The patch of target this binder covers is a mixed one. In the middle is a helix that offers Ser52, Val53 and Ile56 as a greasy strip, with Arg57, Arg59 and Arg60 adding positive charge beside it. On one side is the Gly46–Ile50 loop, and on the other are acidic strand residues, Glu85 and Glu94, near the positively charged Arg89. Trp156 and Asp157 complete the surface with a broad aromatic face and a negative charge. A good partner therefore has to bring grease, charge and hydrogen bonds, each to the right spot.

Every structure and every binding effect described here is computed; none has been measured in a lab.

The target is a RimJ/RimL family protein N-acetyltransferase from Streptomyces, possibly one domain of it: MTVSPHPAHHVGPLVTARLVLRRVRSGDVAAVTRLWTDPLVRQHLGGPVIESVVRIRQRRIVGAPGFHAVVRAEDGVLVGLVTVEDGARNGETEVSYQFLPEHWGQGYAREAVDAVVARVLEGAPSVVALTQEANHPSRRLLEAVGFEHAESFVEWDARQVLYRRRA

The binder is an 80-residue helical minibinder, and it starts as: MSEEEVDKKAEKIVRLFEQFVSGDEDLSIEKLKEKVKKLLEKDPERVFERAMKKVKKSGNKKVMRAFRKFFFGPLVKFFS

Modelled complex:
Amino acid sequence: MTVSPHPAHHVGPLVTARLVLRRVRSGDVAAVTRLWTDPLVRQHLGGPVIESVVRIRQRRIVGAPGFHAVVRAEDGVLVGLVTVEDGARNGETEVSYQFLPEHWGQGYAREAVDAVVARVLEGAPSVVALTQEANHPSRRLLEAVGFEHAESFVEWDARQVLYRRRA
Amino acid sequence: MSEEEVDKKAEKIVRLFEQFVSGDEDLSIEKLKEKVKKLLEKDPERVFERAMKKVKKSGNKKVMRAFRKFFFGPLVKFFS
Repeated sequence: MTVSPHPAHHVGPLVTARLVLRRVRSGDVAAVTRLWTDPLVRQHLGGPVIESVVRIRQRRIVGAPGFHAVVRAEDGVLVGLVTVEDGARNGETEVSYQFLPEHWGQGYAREAVDAVVARVLEGAPSVVALTQEANHPSRRLLEAVGFEHAESFVEWDARQVLYRRRA
Repeated sequence: MSEEEVDKKAEKIVRLFEQFVSGDEDLSIEKLKEKVKKLLEKDPERVFERAMKKVKKSGNKKVMRAFRKFFFGPLVKFFS
């Protein structure tokens, strides 16, 4: 009897046209910390992460399963983070992503998320993403990579929209 | 900080997340962040680890989800 092979959050190294997605390394921590503290990045995420939680995350992020550094293949610059969480919402795999503002407008998020989702769907029947209703850039990205609006509700003091993509 | 004090602060954190997921309008995200910040001022790693153990032991999936998102997960993402 074959057990289902790998957790959905185990994506492994992925290579796209311009990007390498891999486990977070110690050299990435400064850039990843900016994703947690930059007000533009956190605008629809409840603001900057509080300092004690930043330190808790910093101690655990290197090599953490489900956290993927998105790195530009040409020069090794970290442009973002894609997170995959198995069983996060009603047993479904959830994808999350954050990108540094200086790297917006280059199509990196679409390229990275599309690749991660394709890999997740090799081992899971569906994948979900949650974003605030007001986060129109995030909603446009999800629709562009094949997610469909599934549910709306209030959570975390904001209207949320849940998107789903099926295998 | 003593084991007793760590345990007490961890328990308070768990109760805050229970209150938050129950929909208590008196506990906004802003208030939750302030209260957690205070409970983590001293020995944040020890208090966090104890709270995580308590949340896991509780078996409450809504609390676990909120706890994980607060500490490790983004709620909503930016990109362009």

In the starting model, binder helix 4 does much of the work. Phe70 and Phe71 pack on target Val53, Phe71 also reaches Ile56, and the backbones of both hydrogen-bond to Arg57. Arg68 pairs with Glu85, and Lys69 with Glu94. From helices 1 and 2, Phe20 and Ile29 pack on Trp156, Leu40 packs on Ser52, and the Lys33 side chain hydrogen-bonds to the backbone of Gly46 and Pro48. On helix 3, Glu45 and Glu49 form salt bridges with Arg60. The C-terminal tail lies over Leu45 and the Tyr97–Gln98 stretch.

The first mutant combines three swaps: Lys33→Met and Leu40→Pro in helix 2, and Phe79→Ala in the tail. It is predicted to bind far worse, so the starting design stays the best design so far. Met33 loses the hydrogen bonds to the target's loop and only grazes Ile50, Pro40 no longer holds Ser52, and Ala79 trades Tyr97 and Ala109 for Gln132. The binder also shifts, and Glu45 loses its salt bridge with Arg60. A likely factor is that Met is uncharged and cannot replace Lys33's polar contacts, but the three swaps can't be separated.

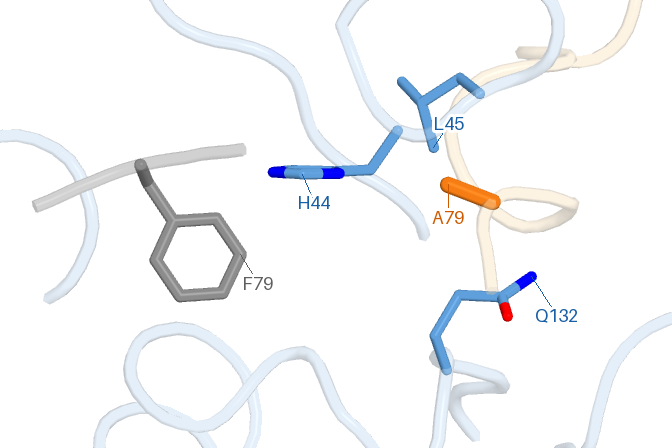
Close-up of Phe79→Ala, with the old binder laid onto the new pose: old side chain gray, new one orange, and target residues His44, Leu45 and Gln132 blue. The close-ups each come from a single predicted structure, whose polar contacts are dashed; the description keeps to bonds found in a majority of the models.

Next come Glu49→Pro in helix 3, Phe71→Val in helix 4 and Ser80→Tyr at the C-terminus. Together they are computed to be strongly unfavorable, and none is kept. Pro49 drops the salt bridge with target Arg60. Val71 keeps its backbone hydrogen bond to Arg57 but loses the packing on Val53 and Ile56, probably because its side chain is much smaller. Tyr80 finds no lasting partner, where Ser80 had only brushed Trp104. The binder moves here too, so the blame stays shared.

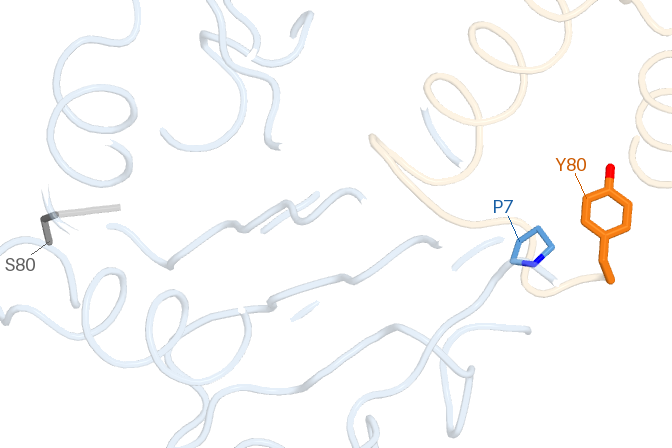
Close-up of Ser80→Tyr, with the old binder laid onto the new pose and target residue Pro7 drawn.

A single swap in the tail follows, Lys77→Pro. The predicted effect is positive, and Pro77 is carried forward in the new best design so far. The contacts don't explain the gain: Lys77 packs on target Ser96, Tyr97 and Gln98, while Pro77 makes only slight contact with Leu45. What the swap does show, since it stands alone, is that the lysine's contacts there are expendable.

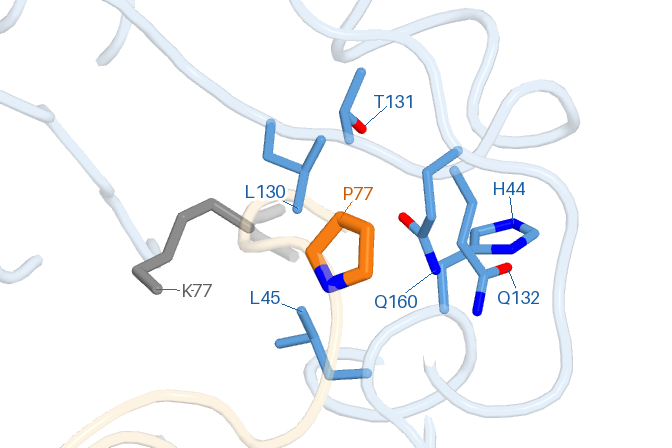
Close-up of Lys77→Pro, with the old binder laid onto the new pose and target residues His44, Leu45, Leu130, Thr131, Gln132 and Gln160 drawn.

Glu30→Lys, in helix 2, reverses a charge at the edge of the interface. The modelled interface neither improves nor deteriorates noticeably, and Glu30 stays. Glu30 only grazes target Gly46, and Lys30 settles on nothing. Gly46 has no charged side chain to answer either residue, which probably explains the indifference.

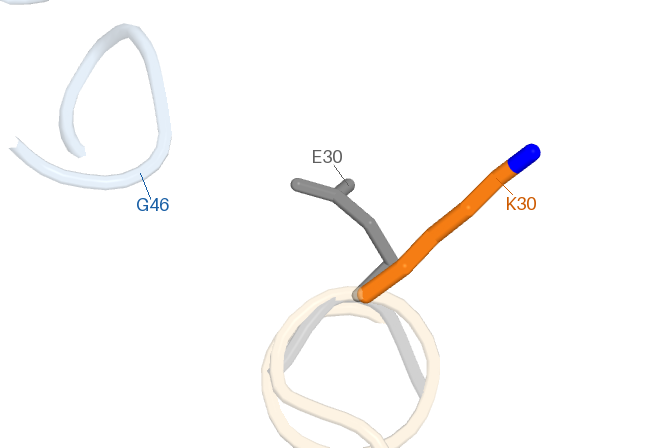
Close-up of Glu30→Lys, with target residue Gly46 drawn.

In the tail, Phe78→Met is another lone swap. It is predicted to leave binding about where it was, so Phe78 remains. Phe78 lightly touches target Leu45 and Gln98. Met78 looks busier, packing on Val41 and Trp104 and forming a backbone-to-backbone hydrogen bond with Tyr97, yet the prediction shows no benefit. Both side chains are large and nonpolar, so the exchange may simply be an even one.

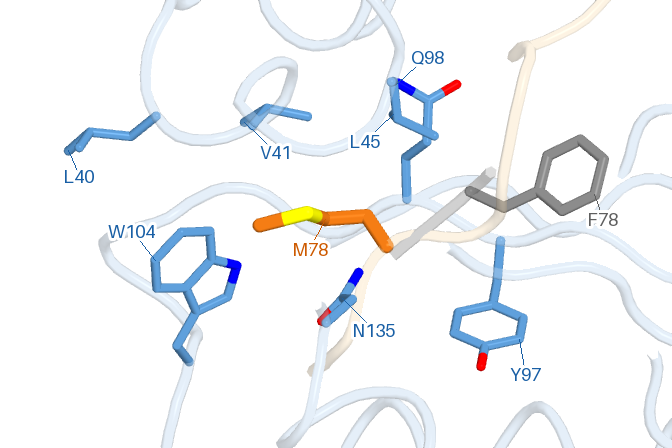
Close-up of Phe78→Met, with target residues Leu40, Val41, Leu45, Tyr97, Gln98, Trp104 and Asn135 drawn.

Another triple mutant changes helix 4 and the turn after it: Arg68→Leu, Phe71→Lys and Gly73→Ala. It is predicted to destabilize the complex severely, and the best design so far is unchanged. Beforehand, Arg68 pairs with target Glu85, Phe71 packs on Val53 and Ile56, and the Gly73 backbone hydrogen-bonds to Arg57. Afterwards the model can't place the binder reliably, so the new contacts can't be read. Lys71 would put a positive charge where grease sat, close to Arg57 and Arg60, which probably hurts, though the other two swaps may matter as well.

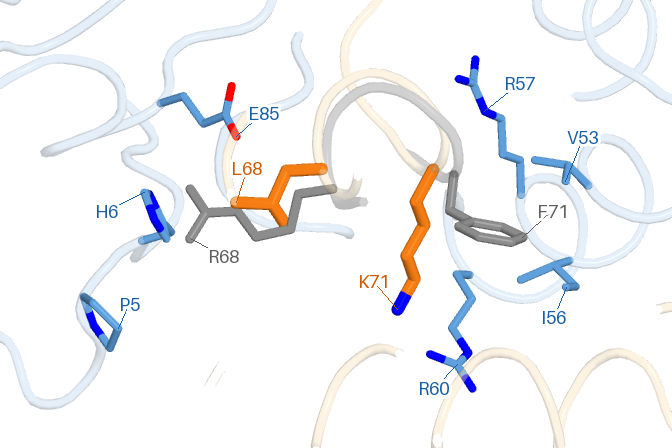
Close-up of Phe71→Lys and Arg68→Leu, with target residues Pro5, His6, Val53, Ile56, Arg57, Arg60 and Glu85 drawn.

Leu40→Glu in helix 2, Pro44→Lys in helix 3 and Gly73→Ala after helix 4 make up the next mutant. The predicted effect is strongly negative, and all three are dropped. Glu40 loses the packing on target Ser52, while Lys44 gains some there. Ala73 no longer has the backbone hydrogen bond to Arg57, although Lys69's backbone picks one up. The binder shifts, Phe71 comes off Ile56 and Phe48 comes off Arg60. Glu40 is charged where leucine was greasy, a plausible but unproven part of the trouble.

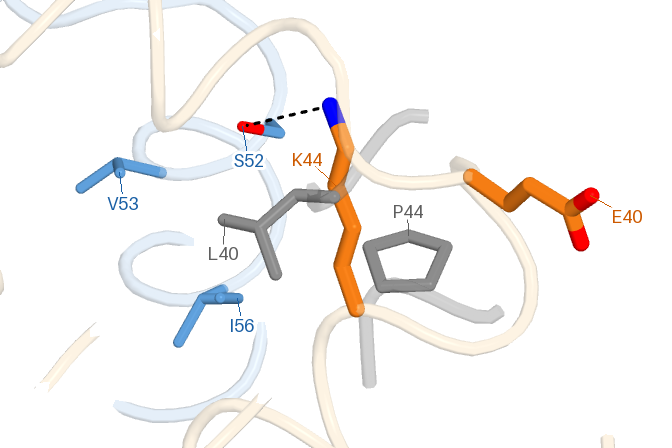
Close-up of Pro44→Lys and Leu40→Glu, with target residues Ser52, Val53 and Ile56 drawn.

Leu40→Val, Ala66→Ile and Phe79→Leu keep everything nonpolar. This mutant is predicted to bind worse, by a plain margin, and the best design so far stands. The smaller Val40 only skims target Ser52, and Leu79 swaps a light touch on Leu45 for one on Asp157. Ile66, in helix 4, packs on Trp156 more firmly than Ala66 does. The binder shifts, and Pro44, Arg65 and Pro74 all gain packing, so the contact list doesn't really account for the loss.

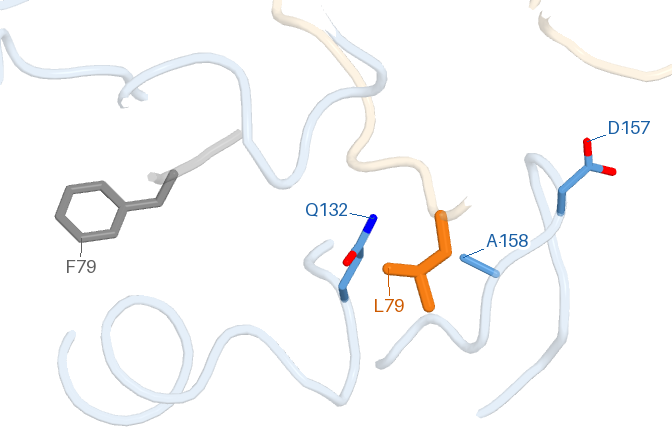
Close-up of Phe79→Leu, with the old binder laid onto the new pose and target residues Gln132, Asp157 and Ala158 drawn.

Now Ile29→Tyr in helix 2, Glu49→Leu in helix 3 and Pro74→Gln in the loop after helix 4. The modelled interface improves, and all three swaps join Pro77 in the best design so far. Tyr29 keeps Ile29's packing on target Trp156 and Asp157 and its backbone hydrogen bond to Asp157, and adds Gly46. Its larger aromatic side chain probably suits this spot. Gln74 gives up packing on Leu45 and Gln98 for a hydrogen bond to Ser96. Leu49 loses the salt bridge with Arg60, and the Gly73 backbone loses its bond to Arg57, so the gain comes despite some losses. No one swap can claim it.

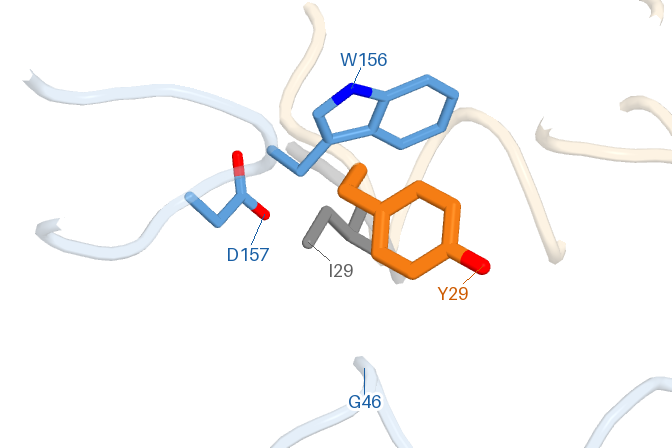
Close-up of Ile29→Tyr, with target residues Gly46, Trp156 and Asp157 drawn.

Phe48→Tyr in helix 3, Phe72→Leu in helix 4 and Leu75→Ser in the following loop are tried together. They are predicted to stabilize the complex, and all three are carried forward. Tyr48 packs on target Ile56 and Arg60 just as Phe48 does, and Leu72 remains a light contact. Ser75 exchanges a loose touch on Phe67 and Glu85 for a backbone hydrogen bond to Glu85. Nearby, Gln74 now bonds to the backbone of Pro65 and packs on Phe67. A small polar residue at 75 probably suits the acidic neighbor better than leucine, but credit belongs to the set.

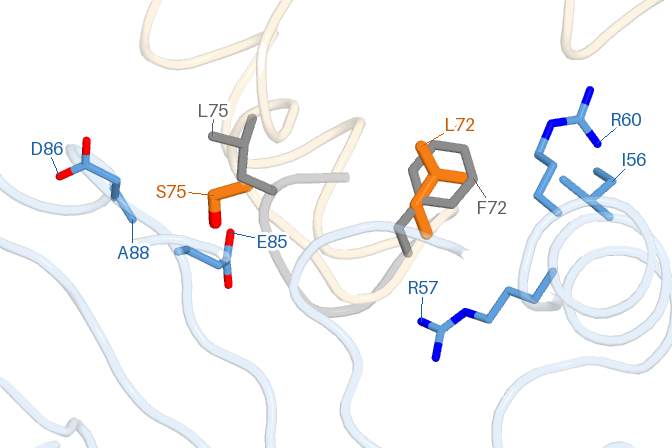
Close-up of Phe72→Leu and Leu75→Ser, with target residues Ile56, Arg57, Arg60, Glu85, Asp86 and Ala88 drawn.

The next mutant carries Ser28→Lys just before helix 2, plus Phe70→Leu and Leu72→Ile in helix 4. It is computed to be unfavorable, and none of it is kept. Lys28 does gain packing on target Asp157, and Ile72 packs on Phe67. Leu70, however, holds only its backbone hydrogen bond to Arg57 and loses Phe70's packing on Val53 and Trp156, likely because it is smaller and not aromatic. Tyr29 and Leu40 also lose packing as the binder shifts.

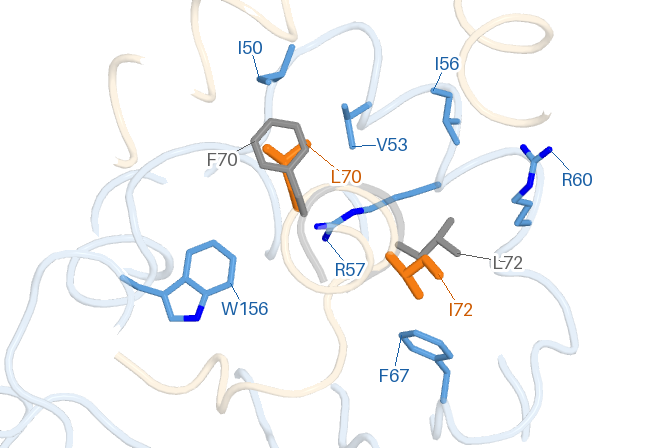
Close-up of Phe70→Leu and Leu72→Ile, with target residues Ile50, Val53, Ile56, Arg57, Arg60, Phe67 and Trp156 drawn.

Glu30→Ser in helix 2 is paired with two tail swaps, Phe78→Trp and Phe79→Arg. Predicted binding is essentially unchanged, so the best design so far keeps its original residues. That is surprising from the contacts alone. Ser30 gains a backbone hydrogen bond to target Asp157, Trp78 spreads from His10 to Asp86, and Arg79 forms a salt bridge with Asp86. Against that, Lys33 loses its packing on Ile50 and Arg65 its salt bridge with Glu94, which may cancel the gains.

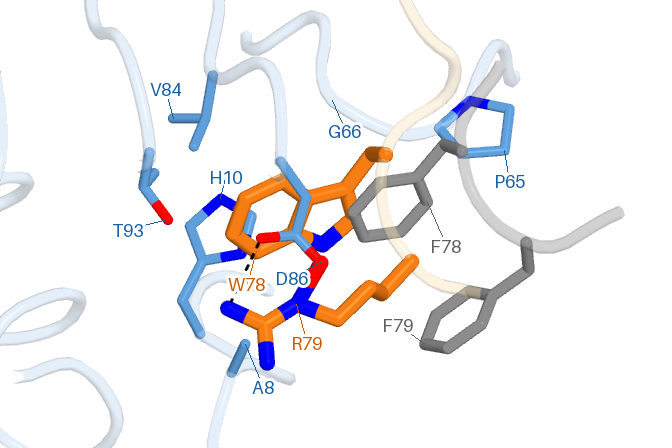
Close-up of Phe78→Trp and Phe79→Arg, with target residues Ala8, His10, Pro65, Gly66, Val84, Asp86 and Thr93 drawn.

Arg65→Ala, alone in helix 4, removes a long charged side chain. No real change in binding is predicted, and Arg65 stays. Arg65 hydrogen-bonds to the backbone of target Ala88 and pairs with Glu94, but it also sits near Arg89, which has the same charge. Ala65 has no steady contact at all. Losing the attraction and the repulsion together probably leaves the balance about even.

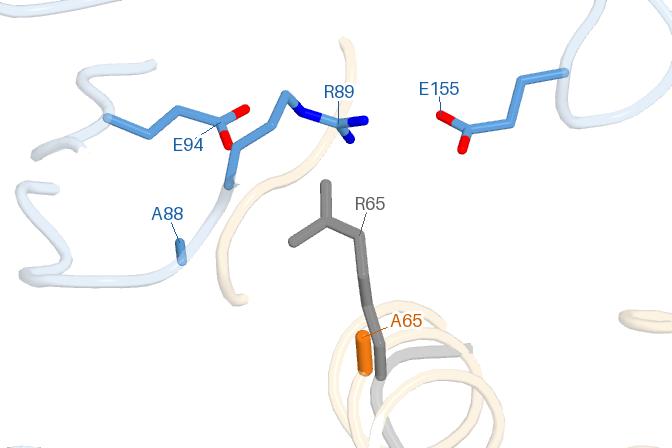
Close-up of Arg65→Ala, with target residues Ala88, Arg89, Glu94 and Glu155 drawn.

Leu72→Phe in helix 4 comes with Ser75→Asp and Pro77→Thr in the tail. This mutant is predicted to bind far worse, and the best design so far is untouched. Phe72 packs more firmly on target Arg60 and Phe67, Asp75 forms a salt bridge with Arg42, and Thr77 contacts Val41, Leu45 and Tyr97. The tail has moved, though. The backbone bonds from 75 to Glu85 and from 77 to His9 are gone, as are Arg65's polar contacts. Asp75 would put a negative charge near Glu85, a possible reason for the move, though the swaps aren't separated.

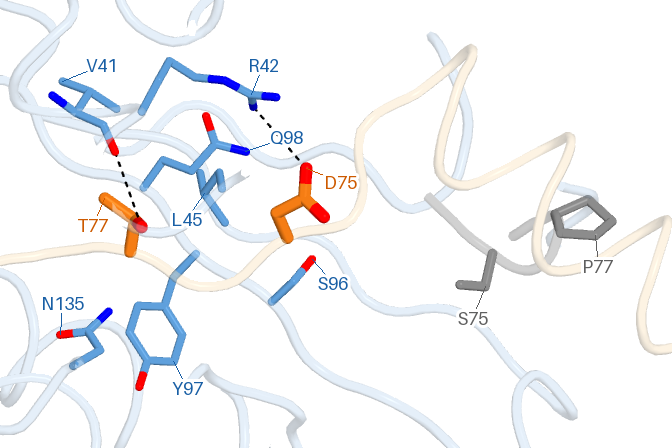
Close-up of Pro77→Thr and Ser75→Asp, with the old binder laid onto the new pose and target residues Val41, Arg42, Leu45, Ser96, Tyr97, Gln98 and Asn135 drawn.

Three aromatics are replaced at once in Phe20→Val (helix 1), Tyr29→His (helix 2) and Phe78→Leu (tail). The outcome is predicted to be level with the best design so far, which keeps its aromatics. Val20 still packs on target Trp156. His29 holds Gly46, Trp156 and the backbone bond to Asp157, losing only its packing on Asp157. Leu78 keeps Pro65 but leaves Ala8 and His9. Leu32 adds packing on Trp156 while Lys69 loses its own, so the set probably trades evenly.

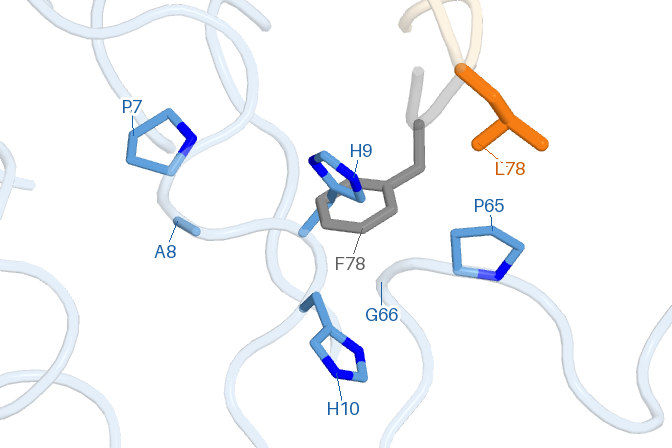
Close-up of Phe78→Leu, with target residues Pro7, Ala8, His9, His10, Pro65 and Gly66 drawn.

Phe70→Asp tests one position in helix 4 by itself. The modelled interface deteriorates badly, and Phe70 stays. Asp70 keeps the backbone hydrogen bond to target Arg57 but loses all packing on Val53 and Trp156. A small, charged side chain is probably a poor match for that greasy pocket, even with Arg57 nearby. The binder shifts, and Tyr29, Gln74 and Val76 each lose a contact, while Arg68 regains its salt bridge with Glu85.

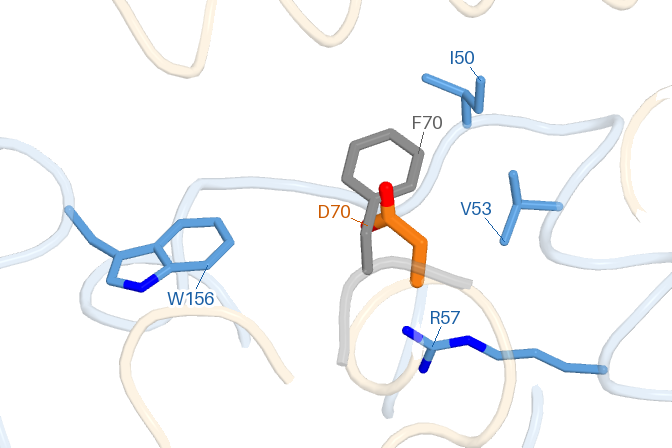
Close-up of Phe70→Asp, with target residues Ile50, Val53, Arg57 and Trp156 drawn.

The overall best is therefore the design carrying Ile29→Tyr, Phe48→Tyr, Glu49→Leu, Phe72→Leu, Pro74→Gln, Leu75→Ser and Lys77→Pro, and it is predicted to bind far better than the start: MSEEEVDKKAEKIVRLFEQFVSGDEDLSYEKLKEKVKKLLEKDPERVYLRAMKKVKKSGNKKVMRAFRKFFLGQSVPFFS

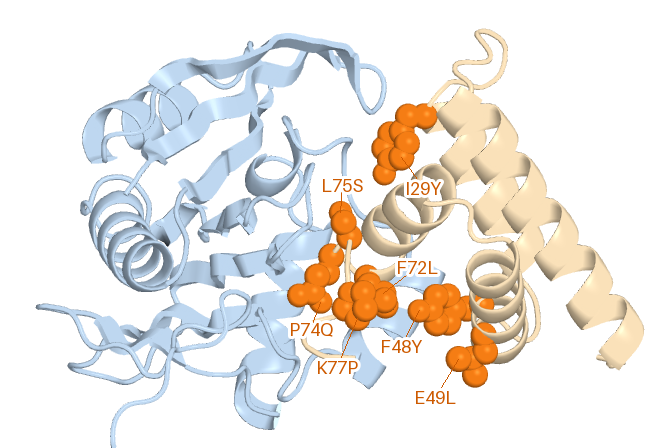
The whole final complex, target pale blue and binder pale orange, with the side chains that differ from the start as orange spheres.

So what does this target want? The predictions favor a large aromatic at 70, against Val53 and Trp156. That is the firmest lesson, because Asp fails there alone, and Leu appears in a losing set. They also favor Phe at 71, over Val53 and Ile56, and Leu at 40, by Ser52, though every replacement at those two was tried in company. Position 29 accepts Tyr or His beside Trp156, and position 20 seems content with Phe or Val.

Charge matters less evenly. Lys33 and Glu45 reach the Gly46 loop and the target's arginines in the final model, and look worth keeping, but Lys33 was only replaced within a set and Glu45 never was. Arg65 is expendable on its own, and the salt bridge from Glu49 can go when Leu replaces it alongside other swaps. In the tail, Pro77 beats Lys on its own, Ser75 looks better than Asp near Glu85, and 78 tolerates several nonpolar side chains.

What to avoid is an acid at 70 and, more tentatively, a positive charge at 71 near Arg57 and Arg60, or proline inside helices 2 and 3. Be wary, too, of counting contacts: several swaps here gain them with no predicted benefit, and Lys77→Pro loses them and still comes out ahead.